The target was the bacterial small ribosomal subunit protein bS20: MANHKSAEKRNRQSQDRRIRNRINRTRMRNAIKAVDAAIVEGSQETAQELLMKAVPVIAKTASKGTIHKKNASRKVSRLTKRVNKMQVVA

The starting binder was an antibody Fv with heavy and light chains: VH: QVQLKESGPGLVAPSQSLSITCTVSGLDMTFETFNWVRQPPGKGLEWLGMIGSFFPPRYNSTLKSRLSISKDNSKSQIFLKMNSLQTIDDARYYCVRIDLDPGYYFYWGQGTLVTVSA VL: QAVVTQESALTTSPGETVTLTCRSSTGAVTEGNYANWVQEKPDHLFTGLIGATSNRNPGVPARFSGSLIGDKAALTITGAQTEDEAIYFCALRIGGLLVFGGGTKLTVL

Here is the predicted structure of the unmutated complex.
């Protein structure tokens, strides 16, 4: 009796966590894609602006446990390097 | 498997408009970037413009007054419209996907031949 | 208006190493130009080879490599094969635009 109810509770919590992680990961991925879109379209000002918005989203994704803190730091560093490689429109 | 297929009119009369559709299969286009490129017979490649998900389309500066690019994610289609065609616009027209993650790769369609006939 | 310049033609032999170059009229080619290499084969078949200077597209043979050499982007074919006879275009991102070179016809004899 008690083991059955505990197993159902753990199953619901596991499913809820999977859904939450998917939502958080999608928000992070969309924020990163927005920066990359600005890079491809050649707008360094827009890319910098979107980078500033993406950094806190990536950090929050780590604080919610969806990704590890070191993974978040790596993503920010790599994204920042991509923005810094841009050619500025003359 | 991602595939790009251009569909166009083949023949266009001078001074008329061109409409080409790129149909994309195997890909959710929501955050993807696409380019239009043409190759006149016996000549090199000319970039026409691009469209992504977050910004207005960008165009080749010498052609931009005649070009319109749009994207319909629900139909998995990208559209090119070009006005006031002349024989100098004879070319094979290509849809090109740029995949930024992981390597900034270009993926090309087969192209569609457009001939401006007198 | 930016111009991207390539050798018009090069000849090599099977097993040889050949290097194609890509120069910008606006200055030295850097990683920020995202040099891209594309192969054209008959009939008007375009295949991406290299993205962002040096990243080989999936499925592209290892004999193809991309780099920066001096002020230019370069495509190197190490151990050229007869099927590598093709026209090779480079593309550079310059000022938010995409600019193609004139193409290099590679003959493998």
């Amino acid at each position: 009796m008690a083991n059955h109810k505990s197993a159902e509770k753990r199953n619901r919590q596991s499913q809820d966590r999977r859904i939450r992680n998917r939502i958080n990961r999608t928000r992070m991925r969309n924020a990163i894609k927005a920066v990359d879109a600005a890079i491809v379209e050649g707008s360094q000002e827009t890319a910098q602006e979107l980078l500033m918005k993406a950094v806190p989203v990536i950090a929050k994704t780590a604080s919610k446990g969806t990704i590890h803190k070191k993974n978040a730091s790596r993503k920010v560093s790599r994204l920042t390097k991509r923005v810094n490689k841009m050619q500025v429109v003359a | 498997q991602v595939q790009l297929k251009e569909s166009g009119p083949g023949l266009v009369a001078p001074s008329q408009s061109l409409s080409i559709t790129c149909t994309v299969s195997g890909l959710d286009m929501t955050f993807e970037t696409f380019n239009w490129v043409r190759q006149p017979p016996g000549k090199g490649l000319e970039w026409l413009g691009m469209i992504g998900s977050f910004f207005p389309p960008r165009y080749n500066s010498t052609l931009k007054s005649r070009l319109s690019i749009s994207k319909d994610n629900s139909k998995s289609q990208i559209f090119l419209k070009m006005n006031s065609l002349q024989t100098i616009d004879d070319a094979r027209y290509y849809c090109v996907r740029i995949d930024l993650d992981p390597g900034y790769y270009f993926y090309w369609g087969q192209g569609t031949l457009v001939t401006v006939s007198a | 208006q930016a111009v991207v310049t390539q050798e018009s033609a090069l000849t090599t032999s099977p097993g040889e190493t050949v290097t194609l170059t890509c120069r910008s009229s606006t200055g030295a080619v850097t990683e920020g130009n995202y040099a891209n290499w594309v192969q054209e084969k008959p009939d008007h078949l375009f295949t991406g080879l290299i993205g962002a200077t040096s990243n080989r597209n999936p499925g592209v043979p290892a004999r193809f490599s991309g780099s920066l050499i001096g002020d230019k982007a370069a495509l190197t074919i190490t151990g050229a094969q007869t099927e590598d006879e093709a026209i090779y275009f480079c593309a550079l991102r310059i000022g938010g635009l995409l600019v193609f070179g004139g193409g290099t016809k590679l003959t493998v004899l």

The site centered on a helical stretch of the target from Asn30 to Glu41, with each chain numbered sequentially. Heavy-chain loops lay along it, both antibody chains met at target Val40, and the light chain reached Gln87 in a target loop. All structures and outcomes here were computed, and no affinity was measured.

## Variant 1

Heavy Phe54 to Ser was combined with light Glu31 to Tyr. The phenylalanine had rested on target Ala34 and Ala37, while the glutamate had grazed target Lys85. With these mutations, predicted affinity slipped, and the start remained the running best. No reliable pose emerged. Serine may have covered the nonpolar alanines poorly, although either mutation could have been responsible.

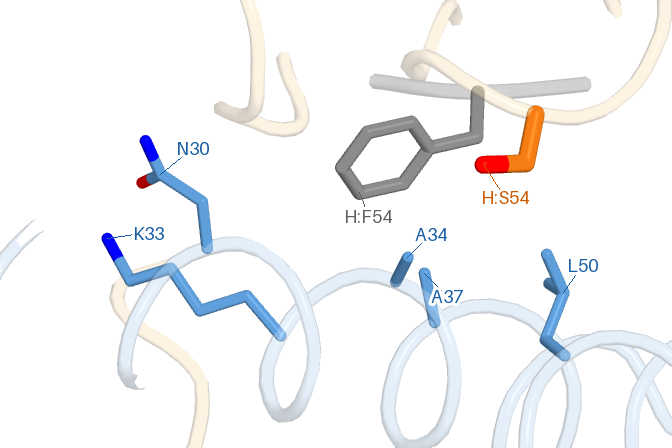
Heavy Phe54 to Ser, with the old side chain gray, the new one orange, and target residues including Ala34 and Ala37 blue. The close-ups each come from a single predicted structure, whose polar contacts are dashed; the text follows the consensus of the predictions, so the two can differ.

## Variant 2

Heavy Ser53 to Asp accompanied light Arg93 to Tyr. The serine had brushed target Glu41, and the arginine had lain against target Val40, hydrogen bonding to its backbone. The model suggested that the pair left affinity lower than before, and it was dropped. The binder could not be placed confidently, so repulsion between the aspartate and target Glu41 was only one possible cause.

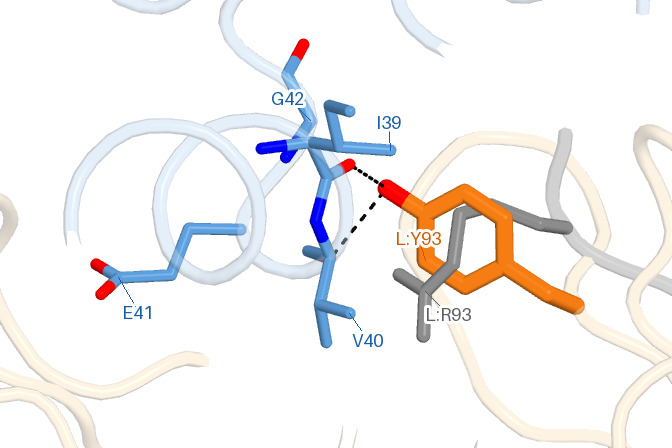
Light Arg93 to Tyr beside target Ile39 through Gly42.

## Variant 3

Heavy Phe31 to Ile replaced a ring touching target Asn30 and Lys33, and light Arg93 to Ile replaced a partner of target Val40. Placed in the running best, they left predicted binding about where it was and were not kept. Both isoleucines preserved the packing. The arginine's hydrogen bond disappeared, perhaps offset by a new one from heavy Tyr104 to target Asp36.

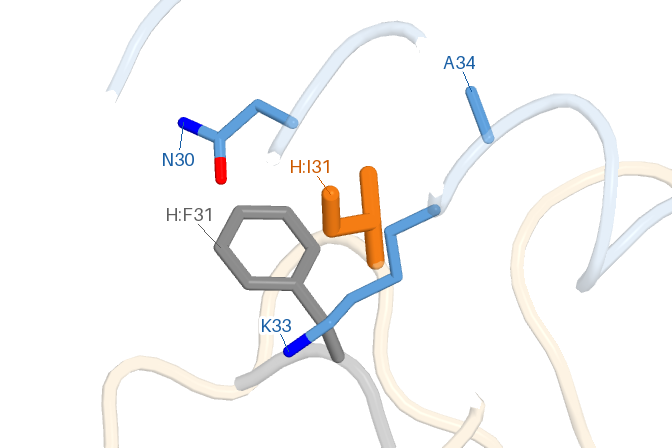
Heavy Phe31 to Ile beside target Asn30, Lys33 and Ala34.

## Variant 4

Heavy Phe31 to Val was paired with light Tyr34 to Arg. The phenylalanine had contacted target Asn30 and Lys33, and the tyrosine had skimmed target Ile39 and Arg82. This binder was predicted to engage less tightly than the running best and was set aside. It gave no dependable pose, though a positive charge near target Arg82 may have been unfavorable.

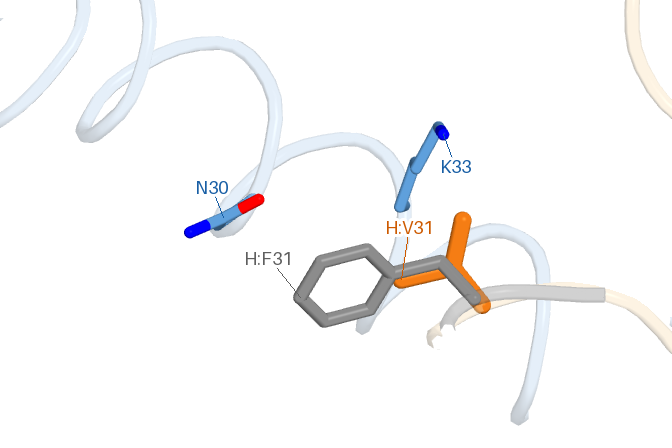
Heavy Phe31 to Val, laid onto the earlier pose, with target Asn30 and Lys33.

## Variant 5

Heavy Glu32 to Gln neutralized a side chain in marginal contact with target Lys33. With this mutation, predicted affinity was roughly preserved, and the running best stood. Glutamine made the same faint contact, suggesting that the charge contributed little in this pose.

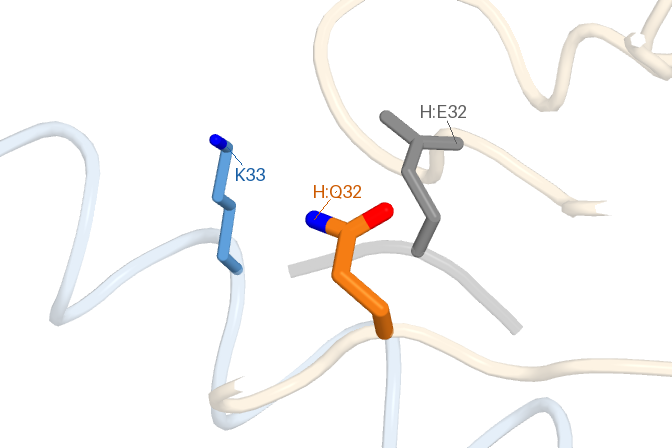
Heavy Glu32 to Gln beside target Lys33.

## Variant 6

Heavy Phe31 to Ile was combined with heavy Phe55 to Met. The first ring had touched target Asn30 and Lys33, the second target Ala37, Ala38, Glu41 and Thr46. The model suggested that the pair left affinity far higher than before, and this became the running best.

Heavy Ile31 now lay on target Lys33 and Ala34. Heavy Met55 contacted target Glu41 and Ser43, with a backbone hydrogen bond to the glutamate. Elsewhere, heavy Phe54 reached target Thr46, heavy Arg58 met target Val89, and the light Gly32 backbone bonded to target Gln87. Exchanging rigid rings for aliphatic side chains plausibly let the loops settle differently, but neither mutation could be credited alone.

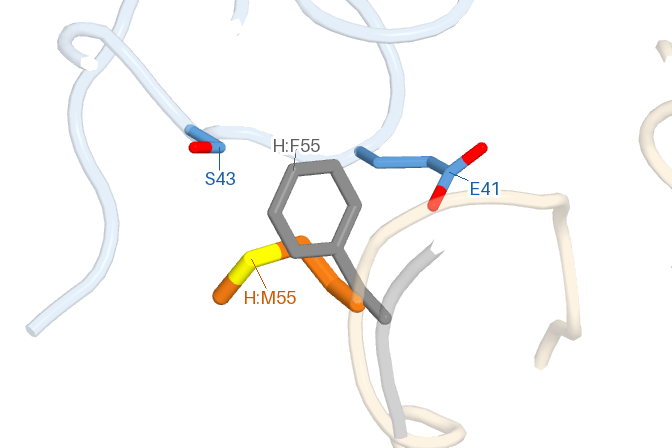
Heavy Phe55 to Met near target Glu41 and Ser43, with the old binder laid onto the new pose.

## Variant 7

Heavy Phe54 to Leu came with heavy Asp101 to Ser. The ring had covered target Ala37, Ala38, Glu41, Thr46 and Leu50, and the aspartate had touched target Lys33. Placed in the running best, the mutations shifted predicted binding unfavorably and were discarded. Leucine lost target Glu41 and Thr46, serine scarcely reached Lys33, and some light-chain bonds to target Gln87 vanished. Leucine was probably too small to span the patch.

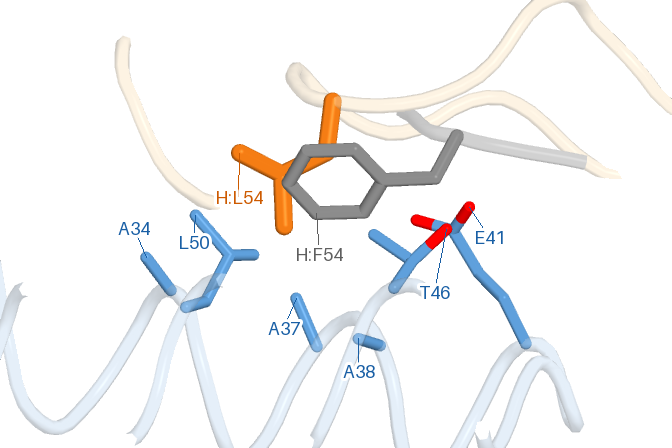
Heavy Phe54 to Leu among target Ala37, Ala38, Glu41, Thr46 and Leu50.

## Variant 8

Heavy Asp101 to Asn removed a charge lying against target Lys33. The resulting binder was expected to engage about as tightly as the running best and was not adopted. Asparagine kept the packing and bonded to the target Arg29 backbone, while light Gly96 lost its bond to target Gln87. These changes may have cancelled.

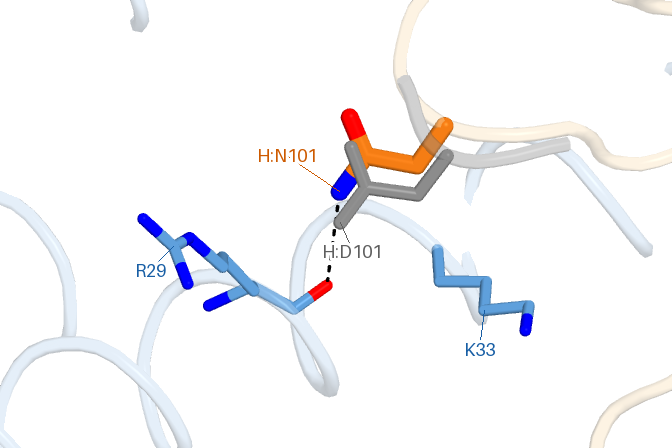
Heavy Asp101 to Asn beside target Arg29 and Lys33.

## Variant 9

Heavy Ser53 to Asn and heavy Phe54 to Val altered neighbors whose backbones had bonded to target Glu41, with the ring also spanning the patch around target Ala38. Where both were made, computed affinity fell, so neither was kept. Asparagine made no stable contact, and valine only grazed the patch. A new salt bridge from heavy Asp99 to target Lys33 apparently could not compensate.

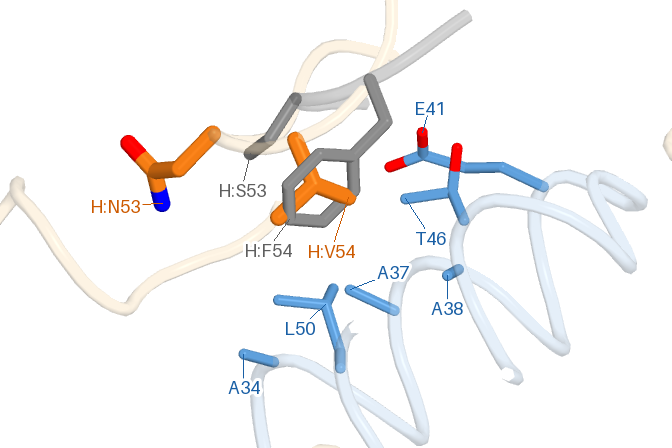
Heavy Phe54 to Val and Ser53 to Asn near target Ala34, Glu41, Thr46 and Leu50.

## Variant 10

Light Arg93 to Val was paired with light Gly96 to Leu. Both backbones had bonded to target Gln87, and the arginine had also touched target Val40. The model put affinity far lower than before, and the pair was rejected. No trustworthy pose was available to explain this. Glycine permits backbone angles that leucine resists, so the loop may have been distorted.

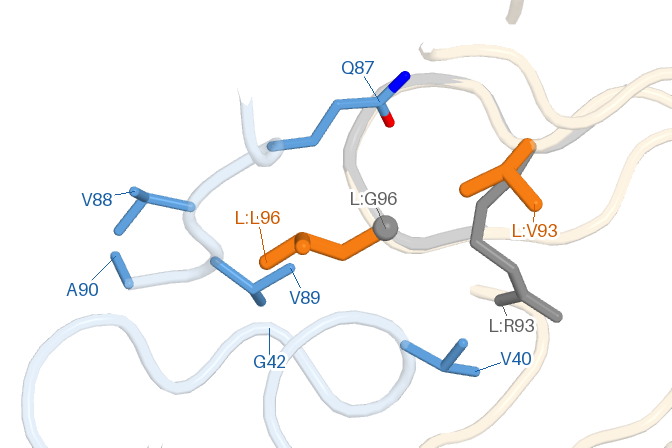
Light Gly96 to Leu and Arg93 to Val, laid onto the earlier pose, near target Val40, Gln87 and Val89.

## Variant 11

Heavy Arg58 to Tyr changed a residue that had bonded to the target Glu41 backbone and touched target Val89. Placed in the running best, it left modelled binding essentially unchanged and was not retained. Tyrosine reproduced both contacts and also leaned on the glutamate, suggesting that a long hydrogen-bond donor sufficed without a charge.

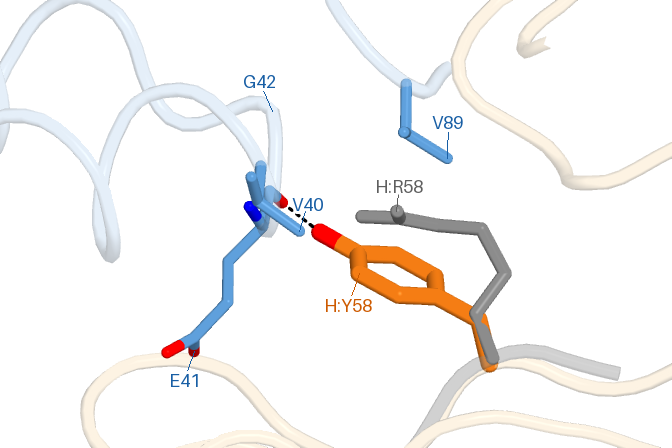
Heavy Arg58 to Tyr beside target Glu41 and Val89.

## Variant 12

Heavy Thr33 to Ala accompanied heavy Ser53 to Asn. The threonine had brushed target Val40 and Glu41, and the serine backbone had bonded to that glutamate. This binder was predicted to engage less tightly than the running best, which stood. Asparagine kept the bond, but alanine had no lasting contact, and light Arg93, Gly95 and Gly96 lost their bonds to target Gln87. The heavy-chain changes may have shifted how the light chain sat.

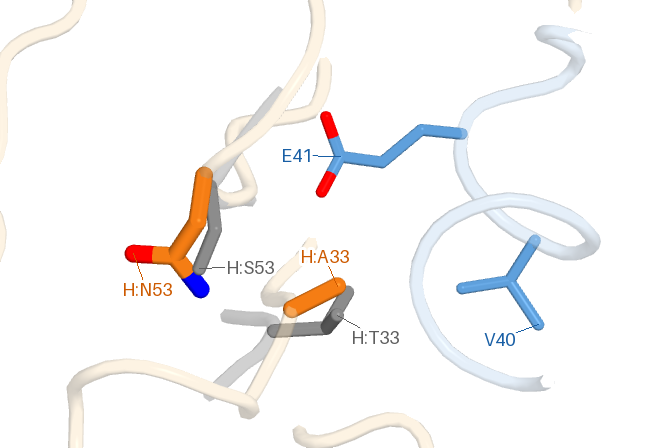
Heavy Ser53 to Asn and Thr33 to Ala beside target Val40 and Glu41.

## Variant 13

Heavy Met55 to Phe was combined with light Arg93 to Trp. The methionine had contacted target Glu41 and Ser43, the arginine target Val40 and Gln87. With these mutations, predicted affinity dropped sharply, and both were abandoned. The pose was too uncertain to interpret, although either ring might have crowded the interface.

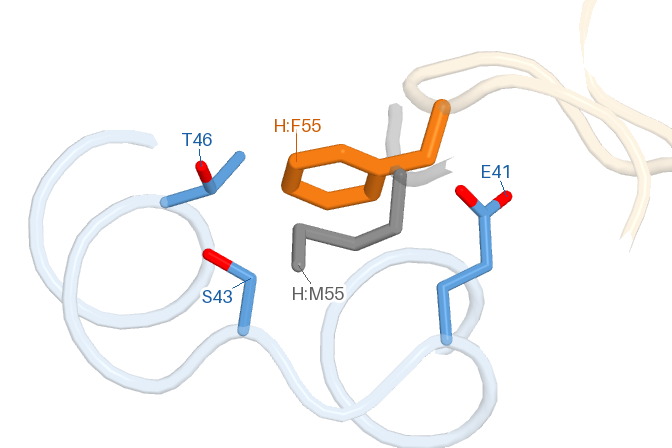
Heavy Met55 to Phe near target Glu41, Ser43 and Thr46.

## Variant 14

Heavy Gly52 to Ala came with heavy Tyr104 to Asp. The glycine had just reached target Glu41, and the tyrosine had covered target Val40. The model suggested much lower affinity than before, leaving the running best unchanged. No convincing pose resulted. A carboxylate would suit the nonpolar valine poorly, and an added methyl group could have strained the loop beside the glutamate.

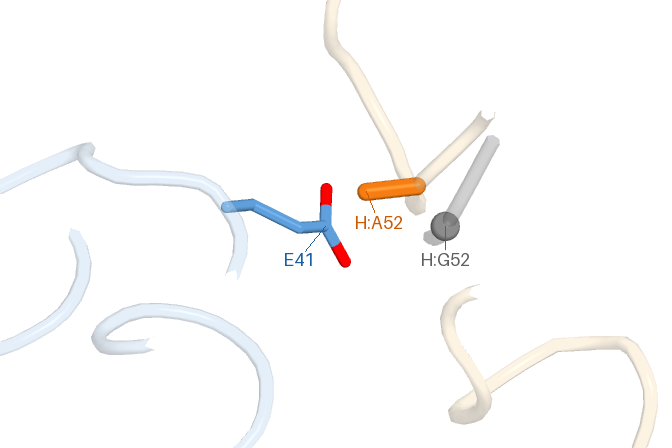
Heavy Gly52 to Ala, laid onto the earlier pose, beside target Glu41.

## Variant 15

Heavy Ser53 to Thr was paired with heavy Ile98 to Leu. The serine backbone had bonded to target Glu41, whereas the isoleucine had lacked a consistent contact. Together they shifted predicted binding favorably and were carried forward in a new running best. Threonine preserved the bond, and leucine reached target Val40. Leucine's different branching may have improved the fit, though its effect was not separated from threonine's.

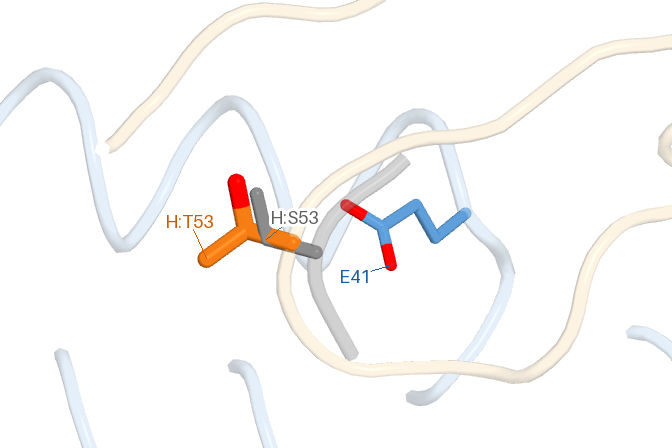
Heavy Ser53 to Thr beside target Glu41.

## Variant 16

Heavy Thr53 to Leu enlarged a residue whose backbone had bonded to target Glu41. The binder bearing it was predicted to engage less tightly than the running best, so threonine stayed. Leucine kept the bond and touched target Ala37, but heavy Leu98 lost target Val40, heavy Met50 lost target Glu41, and heavy Ile31 lost its bond to target Lys33. The extra bulk seemingly displaced other parts of the interface.

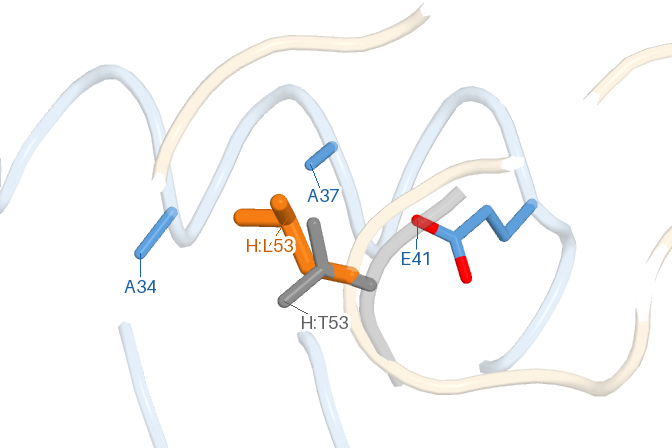
Heavy Thr53 to Leu near target Ala34, Ala37 and Glu41.

## Variant 17

Heavy Ile31 to Tyr accompanied heavy Phe54 to Met. The isoleucine had rested on target Lys33 and Ala34, and the ring had spanned the target patch from Ala34 to Leu50. Where both were made, computed affinity fell steeply, and neither was kept. Tyrosine packed only against target Asn30 and methionine only against Leu50, while heavy residues 53 to 55 lost their backbone bonds to target Glu41. The phenylalanine had probably helped hold that loop in place.

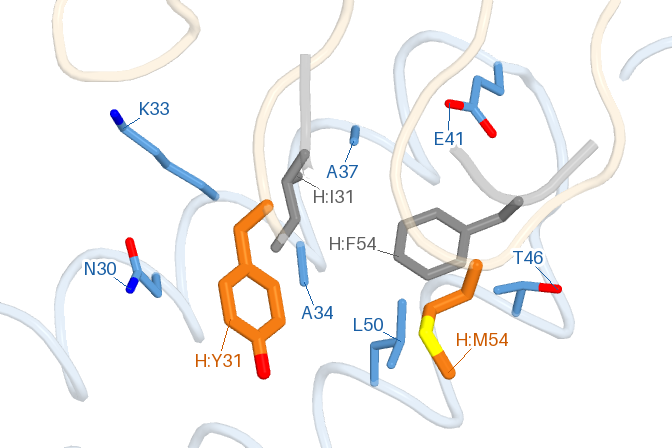
Heavy Phe54 to Met and Ile31 to Tyr near target Asn30, Lys33, Glu41 and Leu50.

## Variant 18

Light Gly32 to Trp added a large side chain where the backbone had bonded to target Gln87. The model suggested that this left affinity higher than before, making it the running best. Tryptophan kept the bond and lay against target Lys81, Arg82 and Lys85, while light Arg93 regained its bond to the target Val40 backbone. The broad indole ring likely suited the long hydrocarbon stems of those basic residues.

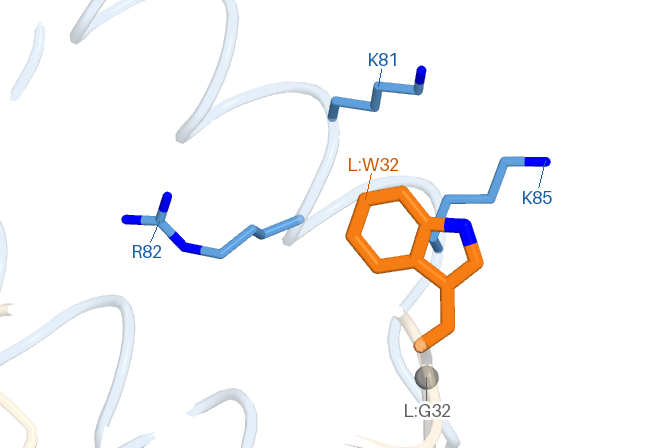
Light Gly32 to Trp beside target Lys81, Arg82 and Lys85.

## What the predictions favored

Variant 18 was the overall best, with predicted binding far better than the start and a confidently modelled interface. It carried heavy Phe31 to Ile, Ser53 to Thr, Phe55 to Met and Ile98 to Leu, together with light Gly32 to Trp.

Its sequence was: VH: QVQLKESGPGLVAPSQSLSITCTVSGLDMTIETFNWVRQPPGKGLEWLGMIGTFMPPRYNSTLKSRLSISKDNSKSQIFLKMNSLQTIDDARYYCVRLDLDPGYYFYWGQGTLVTVSA VL: QAVVTQESALTTSPGETVTLTCRSSTGAVTEWNYANWVQEKPDHLFTGLIGATSNRNPGVPARFSGSLIGDKAALTITGAQTEDEAIYFCALRIGGLLVFGGGTKLTVL

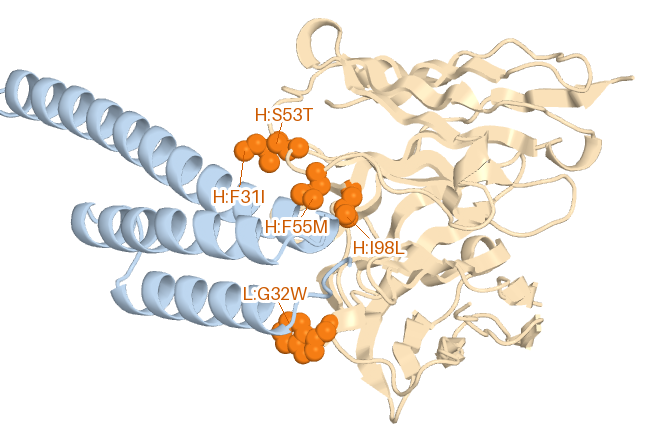
The final complex, with the target pale blue, the binder pale orange, and side chains differing from the start as orange spheres.

The predictions favored a binder that held target Glu41 with the backbone of heavy residues 53 to 55. This went with small, polar serine or threonine at 53, phenylalanine at 54 across the largely nonpolar patch, and flexible methionine at 55. Heavy 58 accepted arginine or tyrosine. Along the helix, the favored arrangement placed heavy Ile31 on target Lys33 and Ala34, and surrounded target Val40 with hydrophobic surfaces from heavy Met50, Leu98 and Tyr104. On the light chain, it combined backbone bonds from positions 32, 93, 95 and 96 to target Gln87 with a tryptophan at 32 against the target's basic patch.

The predictions argued directly against leucine at heavy 53. More tentatively, because these mutations came in pairs, they disfavored replacing heavy Phe54 or Tyr104, placing aspartate or asparagine at heavy 53, putting an aromatic ring at light 93, and adding side chains at heavy Gly52 or light Gly96. They favored extra bulk where it reached new target surface while leaving the existing contacts intact.